Designing a nanobody against glycine cleavage system H protein

The target is the H protein of the glycine cleavage system from Gammaproteobacteria, a small protein that shuttles reaction intermediates between enzymes. The binding site spans several strands and neighboring loops, where acidic side chains lie beside hydrophobic ones.

Target sequence: MSNLPPQLRYTESHSWVIFEDDVLLVGITDYAQNALGDIVFVESPEDGMHYQQGQQIGMIESVKTGSDIYAPVTGKVVDVNEALINSPELINEDPYSAWIYKILPASKVEIEQLLTAKDYLNLINKN

Starting nanobody: QVQLQESGGGLVQAGGSLRLSCAVSGISISDLHMYWYRQAPGKQRELVAIISTRRQIYYADSAKGRFTISRDNTKNTVYLQMDNLKPEDTAVYYCNARRDSDRYWGQGTQVTVSS

Predicted complex (target, then binder):
């Protein structure tokens, strides 16, 4: 776990998000990586492509199961973390360091609507 | 309504090749991630390969360099080309399709590799 860093924003689909240098870094939460187990494959979004908020942007497969990941905001993908191609287990080791992609948001309004750590904690505790 | 039908399994000598097919009906595979799994007697089912809707591919370590997954969305069919087969590849091979948490399974096709 198990901490939910308070400076991050979160989604209902278990992404974490942080705004740095005009882009958002996006990964999956500690809750999500624990539920998946040992991760063997990360399908990153296409670098340079535009996505709408809530659109399927990639997927993560583990030895147990697979899960799709969804765009936290409308925007353009501007980078993908190539370390995850050969070392997807980095997400298990430290999910909050293992960003998956960077997205240039079309609007700051969608960022402000994302869940705080407190709201995300309430979400996962109801499950 | 959704059906996955595997074919192409059989008995082959070590070093040989087989091509498995998975024909899908009732749903278009263009919206689905497609998988091959296998289960040897007395073992847990294990993932062999994935081909995503965007044609990104994963292979388990046991399959890398020997197996090739592909999809033909116009024929609604997924393939697993298996080369340089080994006795430890003996298993029932299952096709699987996924969208989010929904999964569809085939009945499996037996692959037996003899020495």
């Amino acid at each position: 776990m198990s901490n939910l860093p308070p400076q991050l924003r979160y989604t209902e689909s278990h992404s974490w998000v942080i705004f740095e240098d005009d882009v958002l870094l996006v990964g999956i939460t500690d809750y999500a990586q624990n539920a998946l187990g040992d991760i063997v494959f990360v399908e990153s979004p296409e670098d340079g492509m535009h996505y709408q908020q809530g659109q399927q942007i990639g997927m993560i497969e583990s030895v147990k199961t697979g899960s799709d990941i969804y765009a936290p905001v409308t925007g353009k993908v501007v980078d993908v973390n190539e370390a995850l191609i050969n070392s997807p287990e980095l997400i298990n080791e430290d999910p909050y360091s293992a960003w998956i992609y960077k997205i240039l948001p079309a609007s700051k309004v969608e960022i402000e609507q994302l869940l705080t750590a407190k709201d995300y904690l309430n979400l996962i505790n109801k499950n | 309504q959704v059906q996955l039908q595997e074919s192409g399994g059989g008995l082959v000598q070590a070093g040989g090749s087989l091509r498995l097919s998975c024909a899908v009906s009732g749903i278009s595979i263009s919206d689905l991630h497609m998988y091959w799994y296998r289960q040897a007697p007395g073992k847990q089912r294990e993932l062999v390969a994935i081909i995503s809707t965007r044609r990104q591919i994963y292979y388990a370590d046991s399959a890398k360099g020997r197996f090739t997954i592909s999809r033909d969305n116009t024929k609604n069919t997924v393939y697993l080309q298996m080369d340089n087969l080994k006795p430890e590849d003996t298993a029932v091979y299952y096709c699987n399709a996924r969208r989010d948490s929904d999964r569809y399974w085939g009945q499996g096709t037996q692959v037996t590799v003899s020495s």

Residues are numbered sequentially along each chain, without an antibody numbering scheme. All structures and binding effects here come from computation, not measurement. Each candidate is made from the best design so far, called the template, and compared with it.

The first candidate changes the binder's Ile57 to Pro, Arg98 to Asn and Arg103 to Tyr. Ile57, in CDR2, grazes the target's Phe41. In CDR3, Arg98 rests on the target's Gly66 and forms a salt bridge with its Asp68, while Arg103 pairs with its Glu61. In the presence of these changes, predicted binding appears greatly diminished. No reliable pose emerges. Losing salt bridges is a plausible cause, though the blame cannot be assigned to any single change.

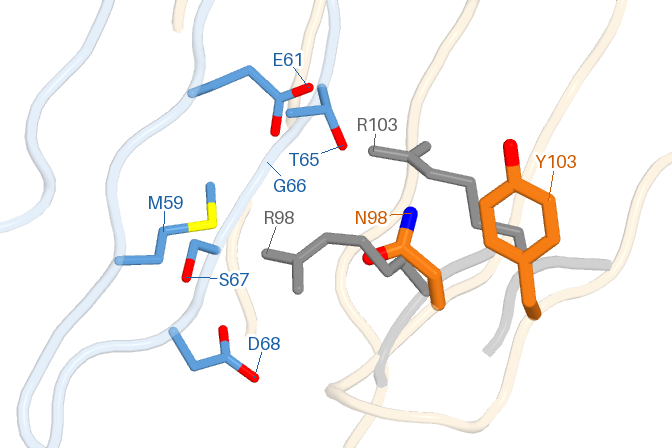
Arg98 to Asn and Arg103 to Tyr, laid onto the starting pose near the target's Glu61, Gly66 and Asp68, with old side chains gray, new ones orange and target residues blue. In every panel, a dashed line is a polar contact in that particular model; the description keeps to bonds found in a majority of the models.

Next, the binder's Gln56 changes to Ser in CDR2. The glutamine lies against the target's Glu43 and hydrogen-bonds to the backbone of its Ser44. With Ser56 introduced, predicted affinity rises. Serine stays against Glu43 and now hydrogen-bonds to it, suggesting that a short hydroxyl side chain suits this carboxylate. This becomes the template.

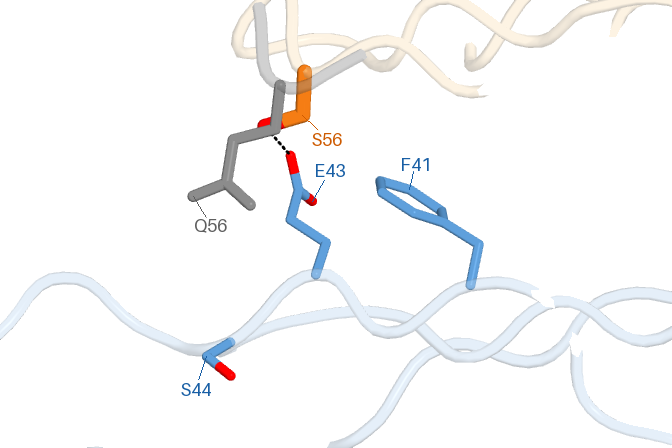
Gln56 to Ser, with the target's Phe41, Glu43 and Ser44.

Also in CDR2, the binder's Ile50, which packs against the target's Glu61, changes to Thr. In the model, this seems strongly unfavorable to binding. The complex has no dependable pose. Threonine is smaller and more polar, so the position probably needs hydrophobic bulk.

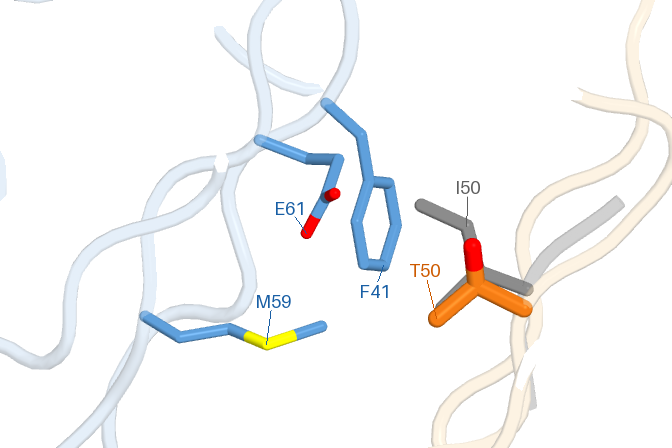
Ile50 to Thr, with the target's Phe41, Met59 and Glu61.

Another candidate changes the binder's Ser56, the hydrogen-bond partner of the target's Glu43, to Arg. The predicted effect on affinity is detrimental. Arginine touches Glu43 without a hydrogen bond or salt bridge, although the binder's His33 gains a hydrogen bond to the target's Gln56. Opposite charge apparently does little when a long side chain cannot line up with its partner, and Ser56 stays.

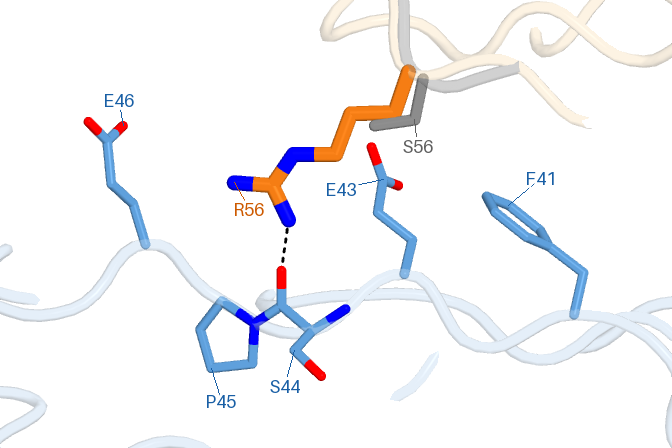
Ser56 to Arg, with the target's Phe41, Glu43 and Ser44.

The binder's Tyr58, a CDR2 residue covering the target's Val40 and Phe41, changes to Lys. Benchmarked against the template, this variant ranks lower for predicted binding. Lysine keeps Phe41 but loses Val40, and a flexible, charged chain is probably a poor cover for this hydrophobic patch.

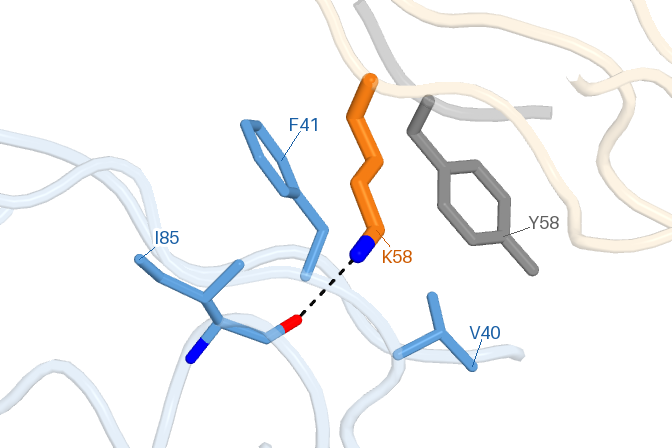
Tyr58 to Lys, with the target's Val40 and Phe41.

Back in CDR3, the binder's Arg98 changes to Tyr. The arginine lies along the target's Gly66 and Ser67 and pairs with its Asp68. In the presence of Tyr98, modelled binding appears sharply diminished. No convincing pose is found, perhaps because a neutral ring cannot replace arginine's charged tip.

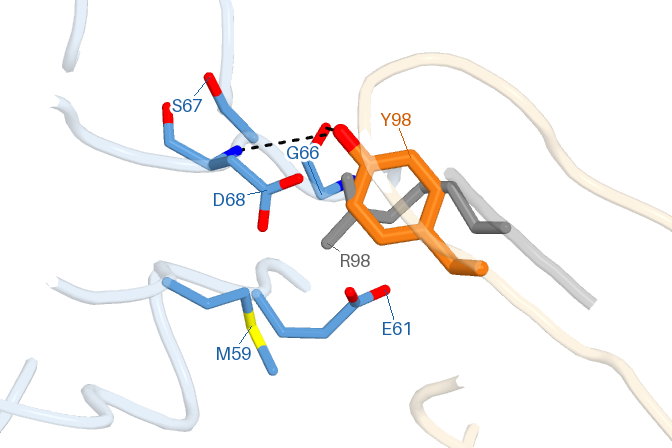
Arg98 to Tyr, with the target's Gly66, Ser67 and Asp68.

Nearby, the binder's Asp100 changes to Gly. The aspartate hydrogen-bonds to the target's Tyr70 but also sits close to its negatively charged Asp68. With Gly100 introduced, computed affinity rises. Glycine only brushes Asp68, and relief from charge repulsion likely outweighs the lost hydrogen bond. Gly100 joins the template.

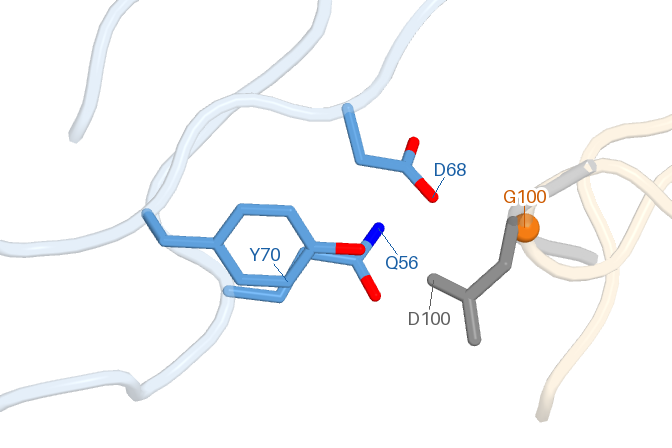
Asp100 to Gly, with the target's Gln56, Asp68 and Tyr70.

The binder's Arg98, still against the target's Gly66 and paired with its Asp68, now changes to Leu. Placed in the template, leucine seems very unfavorable to predicted binding. It keeps the Gly66 contact but cannot form the salt bridge. Elsewhere, the binder's Tyr37, Ile50 and Gly100 gain contacts with the target's Glu61, Phe41 and Asp68, respectively, but these apparently do not compensate.

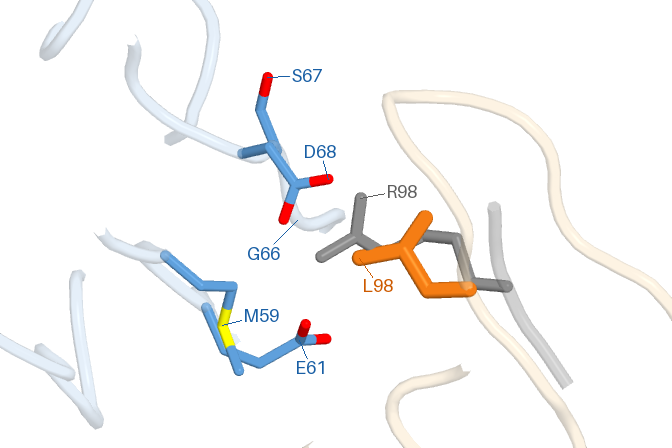
Arg98 to Leu, with the target's Glu61, Gly66 and Asp68.

The following candidate changes the binder's Tyr58, over the target's Val40 and Phe41, to Leu. The expected effect on affinity is detrimental. Like lysine, leucine reaches only Phe41, which suggests that hydrophobic character alone is not enough.

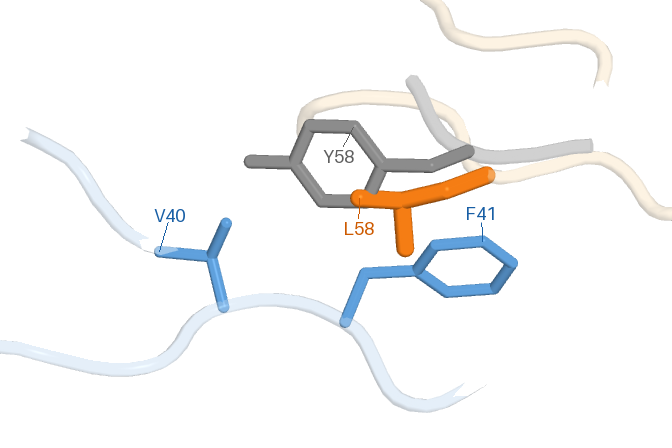
Tyr58 to Leu, with the target's Val40 and Phe41.

The same binder residue, Tyr58, changes to Phe above the target's Val40 and Phe41. This variant ranks about level with the template for predicted binding. Phenylalanine keeps both contacts, so the broad ring seems to matter and the hydroxyl does not. The template retains Tyr58.

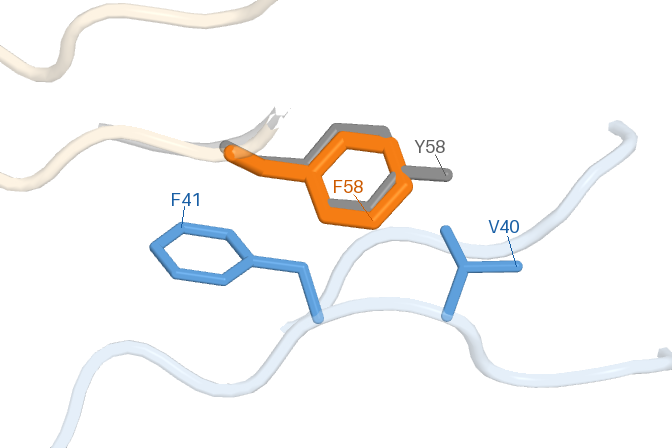
Tyr58 to Phe, with the target's Val40 and Phe41.

Two CDR2 changes come together, the binder's Arg54 to Lys and Ser56 to Leu. Arg54 forms a salt bridge with the target's Glu43 and hydrogen-bonds to its Tyr51 and Ser44 backbone, while Ser56 hydrogen-bonds to Glu43. In their presence, predicted binding appears much diminished. The model yields no trustworthy pose. Lysine offers fewer hydrogen-bond donors and leucine's side chain none, so either could disrupt the network around Glu43.

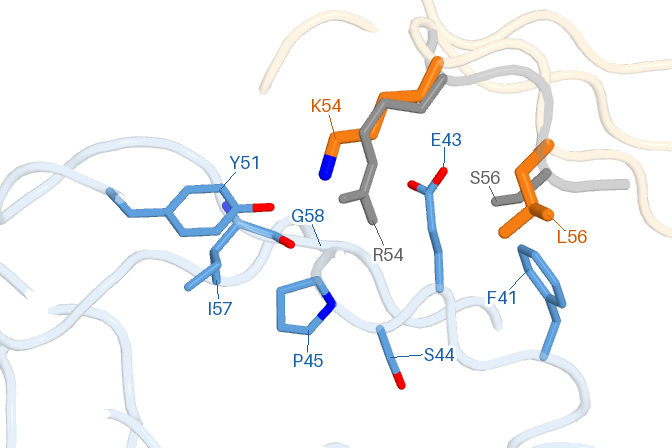
Arg54 to Lys and Ser56 to Leu, with the target's Glu43, Ser44 and Tyr51.

The binder's Arg98, which contacts the target's Gly66 and Asp68, changes to Lys. With Lys98 introduced, predicted affinity falls steeply. The pose is again uncertain even though the charge is preserved. Taken with tyrosine and leucine, this points to a need for arginine's reach and flat, hydrogen-bonding guanidinium group.

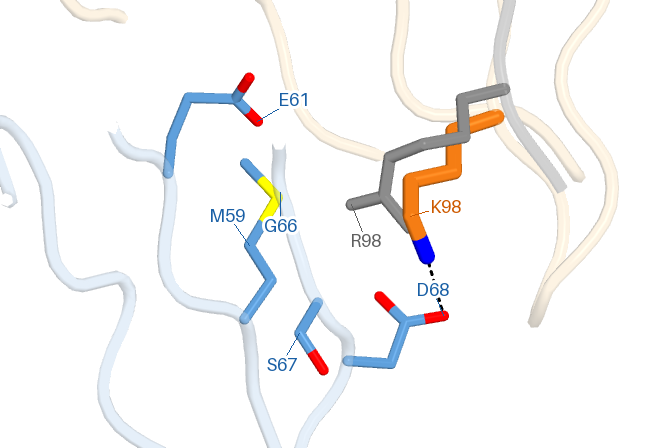
Arg98 to Lys, with the target's Glu61, Gly66 and Asp68.

Now the binder's Tyr35, in CDR1, changes to His, and its Ile50 to Leu. Both lie against the target's Glu61, and Tyr35 hydrogen-bonds to it. In the template, the pair seems favorable to modelled binding. His35 keeps the hydrogen bond, and Leu50 touches the target's Phe41 as well as Glu61. The binder's Ser56 also reaches Phe41, and its framework Leu47 packs against the target's Val63 with a backbone-to-backbone hydrogen bond, though Arg103 loses its salt bridge to Glu61. The binder may be settling more snugly, but neither change can be credited alone. Both carry forward.

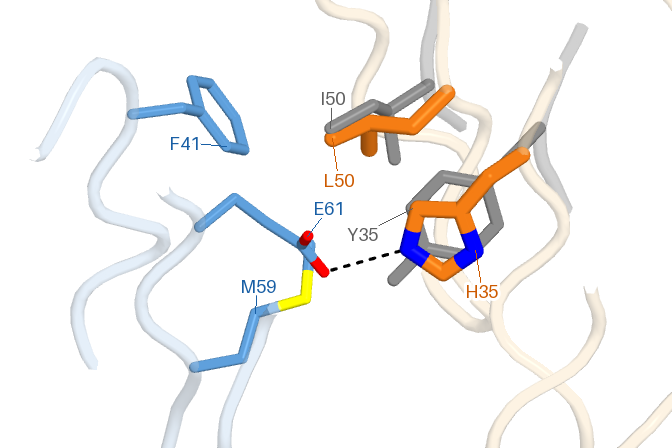
Tyr35 to His and Ile50 to Leu, with the target's Phe41, Met59 and Glu61.

Another candidate changes the binder's Ser28 to Ile and Leu32 to Phe in CDR1, and Arg99 to Ile in CDR3. The first two make no lasting target contact, and Arg99 skims the target's Asp68. The predicted effect on affinity is beneficial. Ile28 and Phe32 still have no steady contact, and Ile99 only grazes the target's Gln56 and Asp68, so the contacts do not explain the gain. All three enter the template.

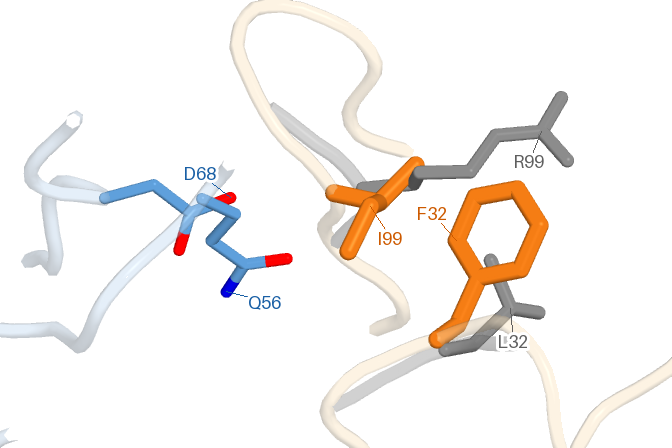
Leu32 to Phe and Arg99 to Ile, with the target's Gln56 and Asp68.

In CDR2, the binder's Ser52 changes to Asn and Tyr58 to Leu. Ser52 hydrogen-bonds to the target's Glu43, and Tyr58 covers its Val40 and Phe41. Against the template, this variant ranks far lower for predicted binding. Asn52 keeps the hydrogen bond and touches the target's Met59, and the binder's Arg54 gains a hydrogen bond to the target's Ile57 backbone. However, Leu58 misses Val40, the binder's Leu50 and Ser56 lose Phe41, and Leu50 also loses Met59. Leu58 was unfavorable alone, and the bulkier asparagine may further disturb the packing.

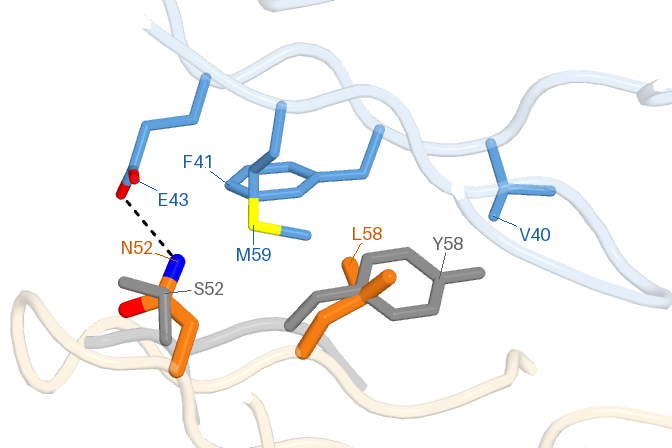
Ser52 to Asn and Tyr58 to Leu, with the target's Val40, Phe41, Glu43 and Met59.

The best design carries Ile28, Phe32, His35, Leu50, Ser56, Ile99 and Gly100. It ranks far above the start for predicted binding, with a confidently modelled interface.

Final nanobody: QVQLQESGGGLVQAGGSLRLSCAVSGIIISDFHMHWYRQAPGKQRELVALISTRRSIYYADSAKGRFTISRDNTKNTVYLQMDNLKPEDTAVYYCNARIGSDRYWGQGTQVTVSS

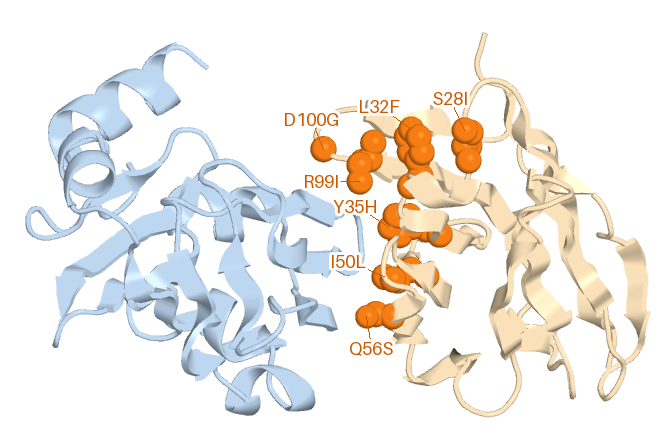
The final complex, with the target pale blue, the binder pale orange and side chains that differ from the start as orange spheres.

The predictions favor a binder that meets the target's acidic residues with well-placed hydrogen-bond donors. The binder's Arg98 bridges the target's Glu61 and Asp68 in the final model, and no replacement tried matches it. The binder's His35 also bonds to Glu61, and its His33 and Gly100 backbone to Asp68. Around the target's Glu43, the favored arrangement is the binder's Arg54 flanked by small serines at 52 and 56.

For packing, the predictions favor an aromatic ring at binder position 58 over the target's Val40 and Phe41, and a sizeable hydrophobic side chain at position 50, where leucine meets the target's Phe41, Met59 and Glu61. They argue against a negative charge at binder position 100, a long side chain at 56, a small polar one at 50, and assuming that lysine can stand in for arginine.